The target was the curli assembly protein CsgC from Alcaligenaceae.

Target sequence: MEAAGINGRNMMNADSDIQVWLERLGQAQPAVIVPYVRSASAHQLRYKLKATKAGPNGRSVIGQGGNLQVVAGQSAPLGKMTITYGPEDDCQVDVILYETGQEYARFEFECPPNGS

Starting antibody Fv, numbered sequentially along each chain: VH: QVQLVQSGAEVKKPGASVKVSCKASGYTYFIEFMHWVRQAPGQGLEWMGEIYIRRGYTNYNEKFKSRVTMTRDTSTSTVYMELSSLRSEDTAVYYCARTAGILAFGLWGQGTTVTVSS VL: DIQMTQSPSSLSASVGDRVTITCRASQGVGIFLAWYQQKPGKAPKLLIYSFDSLATGVPSRFSGSGSGTDFTFTISSLQPEDIATYYCQQSYSSPVTFGQGTKLEIK

Structure prediction before any mutation:
Amino acid sequence: MEAAGINGRNMMNADSDIQVWLERLGQAQPAVIVPYVRSASAHQLRYKLKATKAGPNGRSVIGQGGNLQVVAGQSAPLGKMTITYGPEDDCQVDVILYETGQEYARFEFECPPNGS
Amino acid sequence: QVQLVQSGAEVKKPGASVKVSCKASGYTYFIEFMHWVRQAPGQGLEWMGEIYIRRGYTNYNEKFKSRVTMTRDTSTSTVYMELSSLRSEDTAVYYCARTAGILAFGLWGQGTTVTVSS
Amino acid sequence: DIQMTQSPSSLSASVGDRVTITCRASQGVGIFLAWYQQKPGKAPKLLIYSFDSLATGVPSRFSGSGSGTDFTFTISSLQPEDIATYYCQQSYSSPVTFGQGTKLEIK
């Protein structure tokens, strides 16, 4: 079962053009999480992805970055993130998009829950 | 500009304790840590530890673990750092700092000078 | 602990010069490398996060690059207001650690 994002709607940038969401591949641990992006307009973006787990036994992070050519109207995956977290952990995925060397948009999601 | 406001300067004797506060305003992330960093006169930056604001879990630099306690009061958006058994080498400016969403310290308090002298 | 070693410890340059500071981590830190500027009597200010991402409001003459253990901070054209001490920092692994600093002066 994949969980919804941080709230009942995507956290979109100020211009409302770009949508970002998470997909969880399967239900096994470790979780495999893939962020996706779509826009009505073409974009040349850089991105940074971060997954953070914070719990009673400490924190851990994974992170990666890349470049993305967004084709108007087409959904595109960003990198896969593999992370293990338990029911006592809080877990968050951050997606940060850059255009022309500056932060363009930032999206914050809770990680999908492990099977309830 | 600064959205972290720290308590004022302290003068302490060796063996005493000091408790510094850091009050936040503005935005809060779901997973957010408050960090404490100190800087002795003419020296570099030294990380003391972090507190996970939402749950109160702490992670201390081993150098300070036996003497440092970090707590928070979520109702007032305030984090505290207490350092006990003070020594002269604990004379420093103590900063609180918050992440900017990718474990970098994007927001810093103004600093609190703690002077430990006989 | 991950040790961060900056080079040089200090440097002096003229307005308009290209300035380069390096930072070497004792282990890989992934993207979790940041650069800070600190002026006397002030808190550090974040300039670069995630090794090459410019913080909001930071002039484009500042840039970062690198990977793994070797990172570079560059000021493309030094300005008078860039007099400061510069620190690199890793936040990949606890404890968070800083480089020893690089003091930058204008000739």

Every structure and binding effect described here was predicted by computation, and none was measured.

Round 1 changed heavy tyrosine 52 to alanine and light tyrosine 49 to glutamine. Heavy Tyr52 had rested against target Ala54 and Asp90, hydrogen bonding to the latter. Light Tyr49 had leaned on target Tyr98 and hydrogen bonded to it and Glu103. With both substitutions applied, predicted binding was greatly reduced. No reliable bound arrangement emerged, so the loss could not be divided between them, and the starting design was kept.

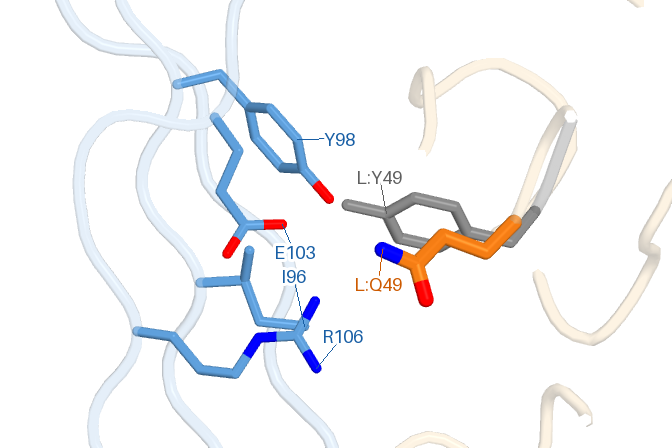
Light tyrosine 49 to glutamine near target Ile96, Tyr98, Glu103 and Arg106, with the old side chain gray, the new one orange and target residues blue. These views use one predicted model apiece and draw its polar contacts as dashes; only those that persist from model to model count as bonds in the text.

Round 2 changed heavy tyrosine 57 to tryptophan in CDR-H2, where the tyrosine had lain against target Gly55 and Pro56. The binder was predicted to outperform the best design so far. Trp57 kept those contacts and also reached target Ala54, suggesting that a broader ring better covered this stretch of small, uncharged residues. It was carried forward.

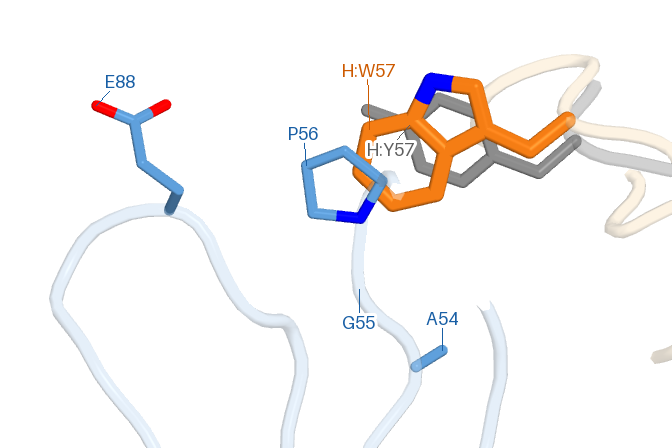
Heavy tyrosine 57 to tryptophan beside target Ala54, Gly55 and Pro56.

Round 3 altered the binder by changing heavy tyrosine 52 to phenylalanine, at the contact with target Ala54 and Asp90. Its modelled grip was loosened considerably, and Tyr52 stayed. The new ring touched both residues but made no hydrogen bond. A ring pressed against the Asp90 carboxylate may have needed a hydroxyl to offset the displaced water, a cost that would not necessarily apply to other shapes of side chain.

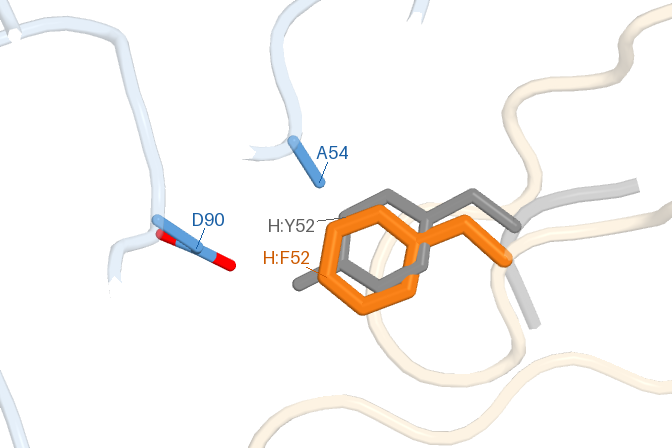
Heavy tyrosine 52 to phenylalanine beside target Ala54 and Asp90.

Round 4 changed light tyrosine 49 to leucine, at a framework position that had hydrogen bonded to target Tyr98. The variant was predicted to bind worse and was dropped. Leu49 made no lasting contact with the target, although heavy Leu103 gained one with target Val61. Leucine probably lacked the reach and polar tip needed to engage Tyr98.

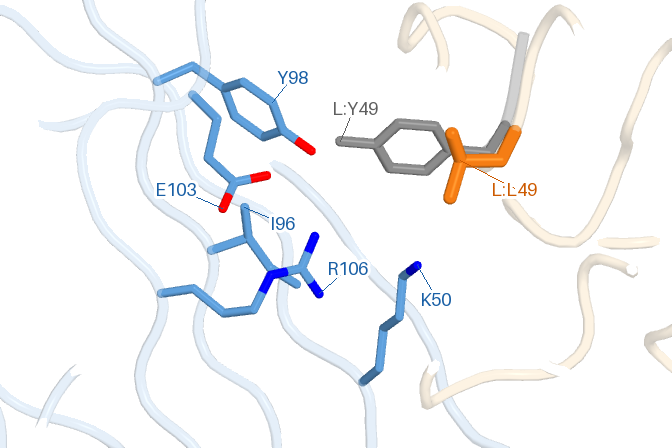
Light tyrosine 49 to leucine near target Ile96, Tyr98 and Glu103.

Round 5 changed heavy arginine 54 to tyrosine and heavy tryptophan 57 to leucine. Arg54 had formed a salt bridge with target Asp90, and Trp57 had covered target Ala54, Gly55 and Pro56. With these applied, expected binding fell sharply, and neither was kept. The model found no dependable pose. Losing a charge pair and a broad ring together was a plausible cause, but their shares were unknown.

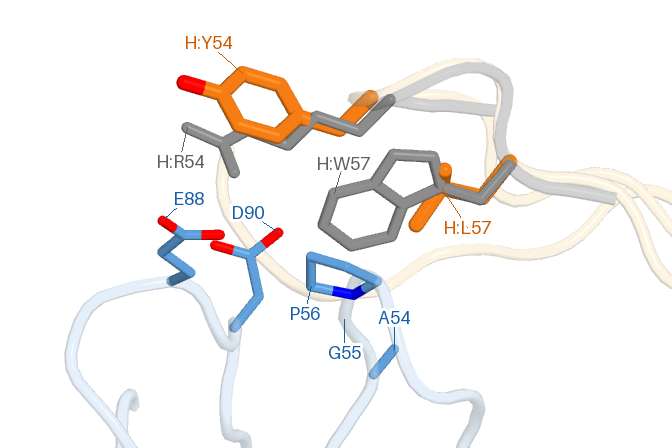
Heavy arginine 54 to tyrosine and heavy tryptophan 57 to leucine near target Ala54, Gly55, Pro56 and Asp90.

Round 6 changed light glycine 30 to serine in CDR-L1 and light tyrosine 92 to isoleucine in CDR-L3. Gly30 had made no steady contact, and Tyr92 had only grazed target Arg59 and Val61. In the prediction, this binder outperformed the best design so far, and both substitutions were carried forward. Ser30 hydrogen bonded to the backbone of target Gly63, while Ile92 just brushed Val61. A small hydroxyl suited the accessible backbone of a glycine and may have supplied the gain, though neither substitution was tested alone.

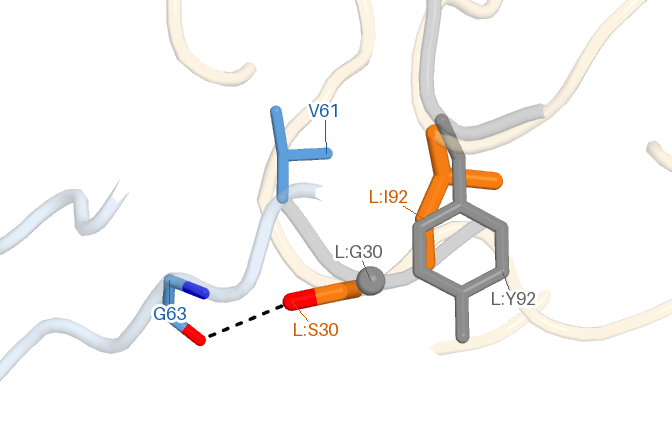
Light glycine 30 to serine and light tyrosine 92 to isoleucine near target Val61 and Gly63.

Round 7 changed heavy tyrosine 29 to phenylalanine in CDR-H1 and heavy leucine 103 to phenylalanine in CDR-H3. Tyr29 had hydrogen bonded to target Arg106, and Leu103 had skimmed target Lys50. The computed grip remained about as it was, and the pair was not adopted. Phe29 lost the bond and only grazed target Glu108, whereas Phe103 settled against target Lys48, Leu49, Lys50, Asp94 and Ile96. The effects may have cancelled, or both may have been small.

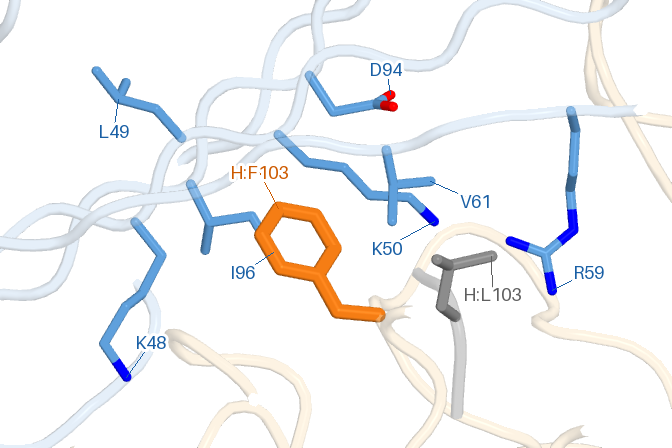
Heavy leucine 103 to phenylalanine among target Lys48, Leu49, Lys50, Asp94 and Ile96.

Round 8 changed heavy tyrosine 52 to leucine and heavy alanine 104 to glycine. Tyr52 had contacted target Ala54 and hydrogen bonded to Asp90, while Ala104 had no stable contact. The variant was predicted to bind about equally, so the best design so far stood. Leu52 hardly reached either target residue, Gly104 stayed clear of the target, and heavy Arg55 gained packing against Asp90. The tyrosine's hydrogen bond was therefore dispensable in this combination. Leucine may have avoided crowding the carboxylate as phenylalanine had, or Gly104 may have compensated.

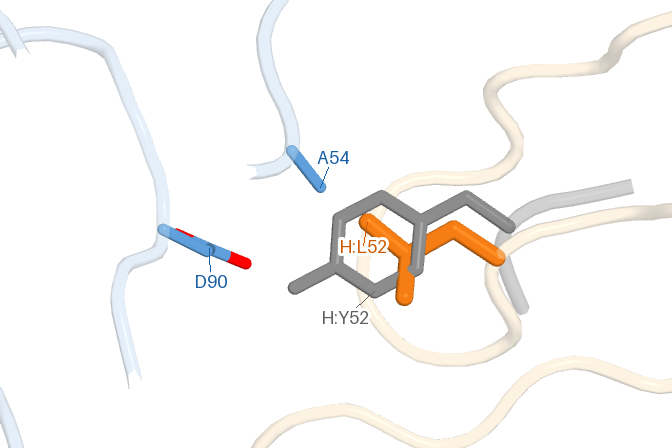
Heavy tyrosine 52 to leucine beside target Ala54 and Asp90.

Round 9 changed light aspartate 52 to glutamine in CDR-L2, where the aspartate had formed salt bridges with target Arg46 and Lys48. With the substitution applied, modelled binding was greatly reduced, and Asp52 was retained. Gln52 made only glancing contact with those residues, and light Ser53 lost its hydrogen bond to Lys48. A neutral amide apparently could not replace a negative charge facing this basic patch.

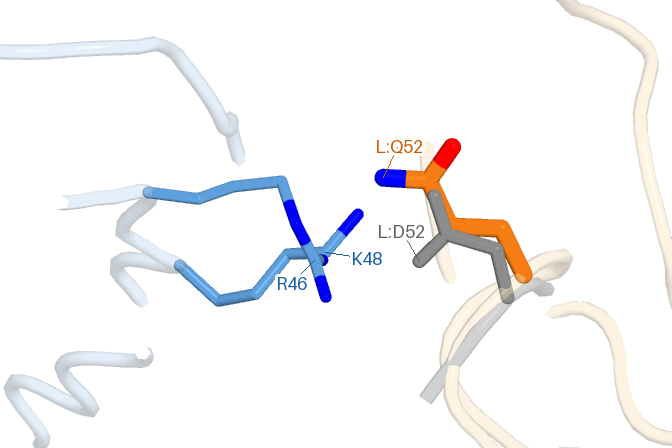
Light aspartate 52 to glutamine beside target Arg46 and Lys48.

Round 10 changed light aspartate 52 to serine, at the same salt bridges with target Arg46 and Lys48. The binder was predicted to underperform the best design so far and was set aside. Ser52 hydrogen bonded to Lys48. Elsewhere, light Tyr49 gained a hydrogen bond to target Glu103, and heavy Ile31 lost contact with target Thr52. The new bonds may have made the loss milder than with glutamine, without making up for the charge.

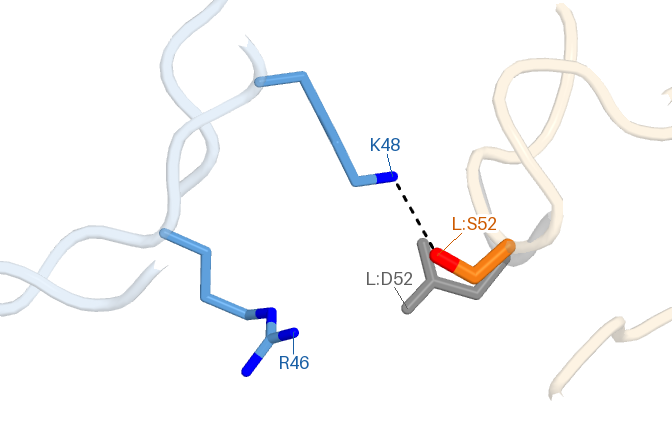
Light aspartate 52 to serine beside target Arg46 and Lys48.

Round 11 changed heavy arginine 55 to threonine and light serine 53 to proline. Arg55 had formed a salt bridge with target Asp90. Ser53 had hydrogen bonded to target Lys48 and Tyr98 and nestled against the latter. The predicted grip was much loosened, and both substitutions were discarded. Thr55 scarcely touched Asp90, and Pro53 met Lys48 and Tyr98 without hydrogen bonding. Heavy Phe33 gained contact with target Ala54, while heavy Trp57 lost target Pro56. Lost polar pairing at either site could have been responsible.

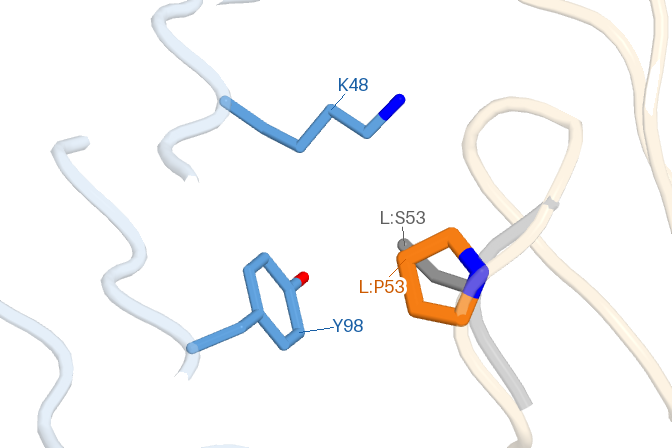
Light serine 53 to proline beside target Lys48 and Tyr98.

Round 12 changed heavy phenylalanine 30 to isoleucine and light tyrosine 49 to leucine. Phe30 had lain against target Asp90 and Gln92, its backbone hydrogen bonding to Glu108, and Tyr49 had bonded to target Tyr98. The variant was computed to bind far worse and was rejected. Ile30 merely packed against Glu108, and Leu49 again had no lasting contact. Leu49 alone had cost less in an earlier design, hinting that removing the Phe30 ring added to the loss.

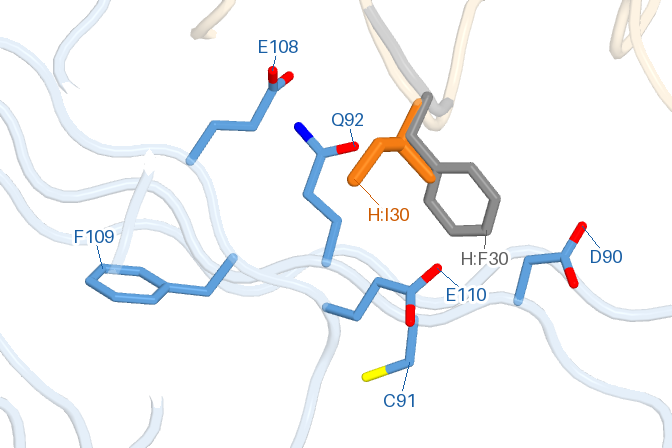
Heavy phenylalanine 30 to isoleucine near target Asp90, Gln92, Glu108 and Glu110.

Round 13 changed heavy tyrosine 29 to serine and light serine 91 to aspartate in CDR-L3. Tyr29 had hydrogen bonded to target Arg106, and Ser91 had brushed target Arg59 and Val61. With these applied, predicted binding was enhanced, and both were carried forward. Ser29 hydrogen bonded to target Glu108, Asp91 made a backbone hydrogen bond with Arg59, and heavy Ile31 gained contact with target Ala54. A negative charge near Arg59 may also have helped, although Asp91 showed no salt bridge. Neither substitution could be credited separately.

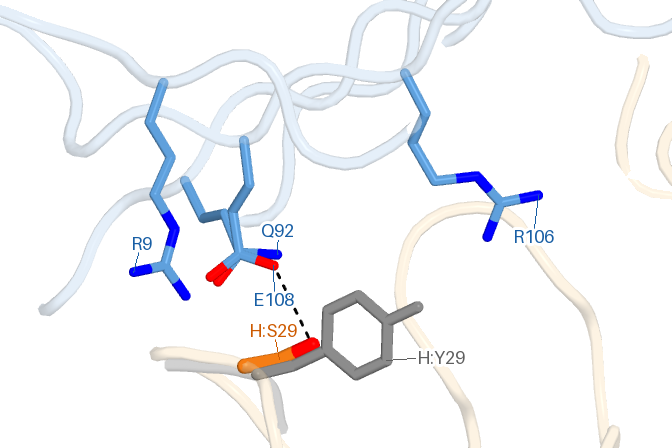
Heavy tyrosine 29 to serine near target Arg106 and Glu108.

Round 14 changed light aspartate 52 to isoleucine and light serine 53 to glutamine. Asp52 had paired with target Arg46 and Lys48, and Ser53 had hydrogen bonded to Lys48 and Tyr98. The modelled binder underperformed the best design so far and was not kept. Ile52 only grazed the basic residues, Gln53 hydrogen bonded to Arg46 and leaned on Tyr98, and light Ser50 lost its backbone hydrogen bond to Lys48. The missing negative charge was again a likely cause, perhaps partly offset by Gln53.

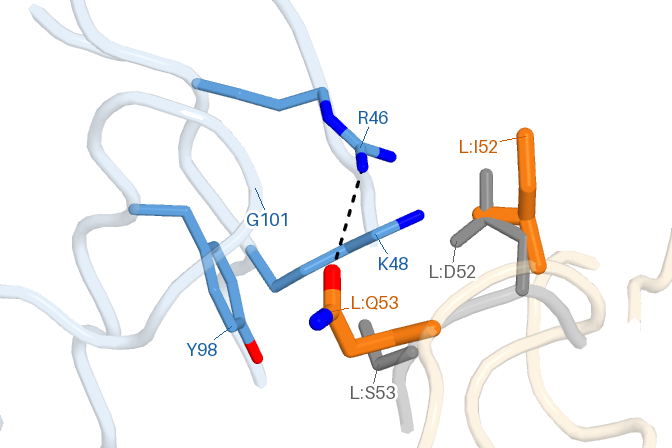
Light aspartate 52 to isoleucine and light serine 53 to glutamine near target Arg46, Lys48 and Tyr98.

The best design overall came from round 13 and carried heavy Ser29 and Trp57 with light Ser30, Asp91 and Ile92. It was predicted to bind far better than the starting design, with a confidently modelled interface.

Final design: VH: QVQLVQSGAEVKKPGASVKVSCKASGYTSFIEFMHWVRQAPGQGLEWMGEIYIRRGWTNYNEKFKSRVTMTRDTSTSTVYMELSSLRSEDTAVYYCARTAGILAFGLWGQGTTVTVSS VL: DIQMTQSPSSLSASVGDRVTITCRASQGVSIFLAWYQQKPGKAPKLLIYSFDSLATGVPSRFSGSGSGTDFTFTISSLQPEDIATYYCQQDISSPVTFGQGTKLEIK

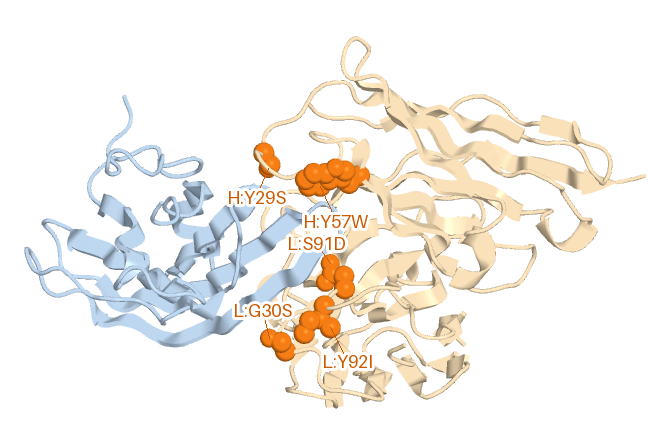
The whole final complex, with the target pale blue, the binder pale orange and side chains that differ from the start as orange spheres.

The predictions favored a binder that matched the target's charged patches. The clearest case was aspartate at light 52, facing target Arg46 and Lys48. Target Asp90 was met by heavy Arg54 and Arg55, though these were only replaced alongside other substitutions. Aromatic rings were favored at heavy 57, with tryptophan over target Ala54 to Pro56, at light 49, with tyrosine bonded to target Tyr98, and more tentatively at heavy 30. Heavy 52 suited tyrosine, with leucine tolerated alongside heavy Gly104.

Small polar side chains featured in both paired gains: serine at light 30 by target Gly63, serine at heavy 29 by Glu108, and aspartate at light 91 by Arg59. Heavy Ile31, Glu50 and Ile102 and light Phe32 also carried the modelled interface but were never varied. The predictions argued against a neutral residue at light 52, phenylalanine at heavy 52, leucine at light 49, and combinations that stripped away the salt bridges to Asp90 or the hydrogen bonds of light Ser53.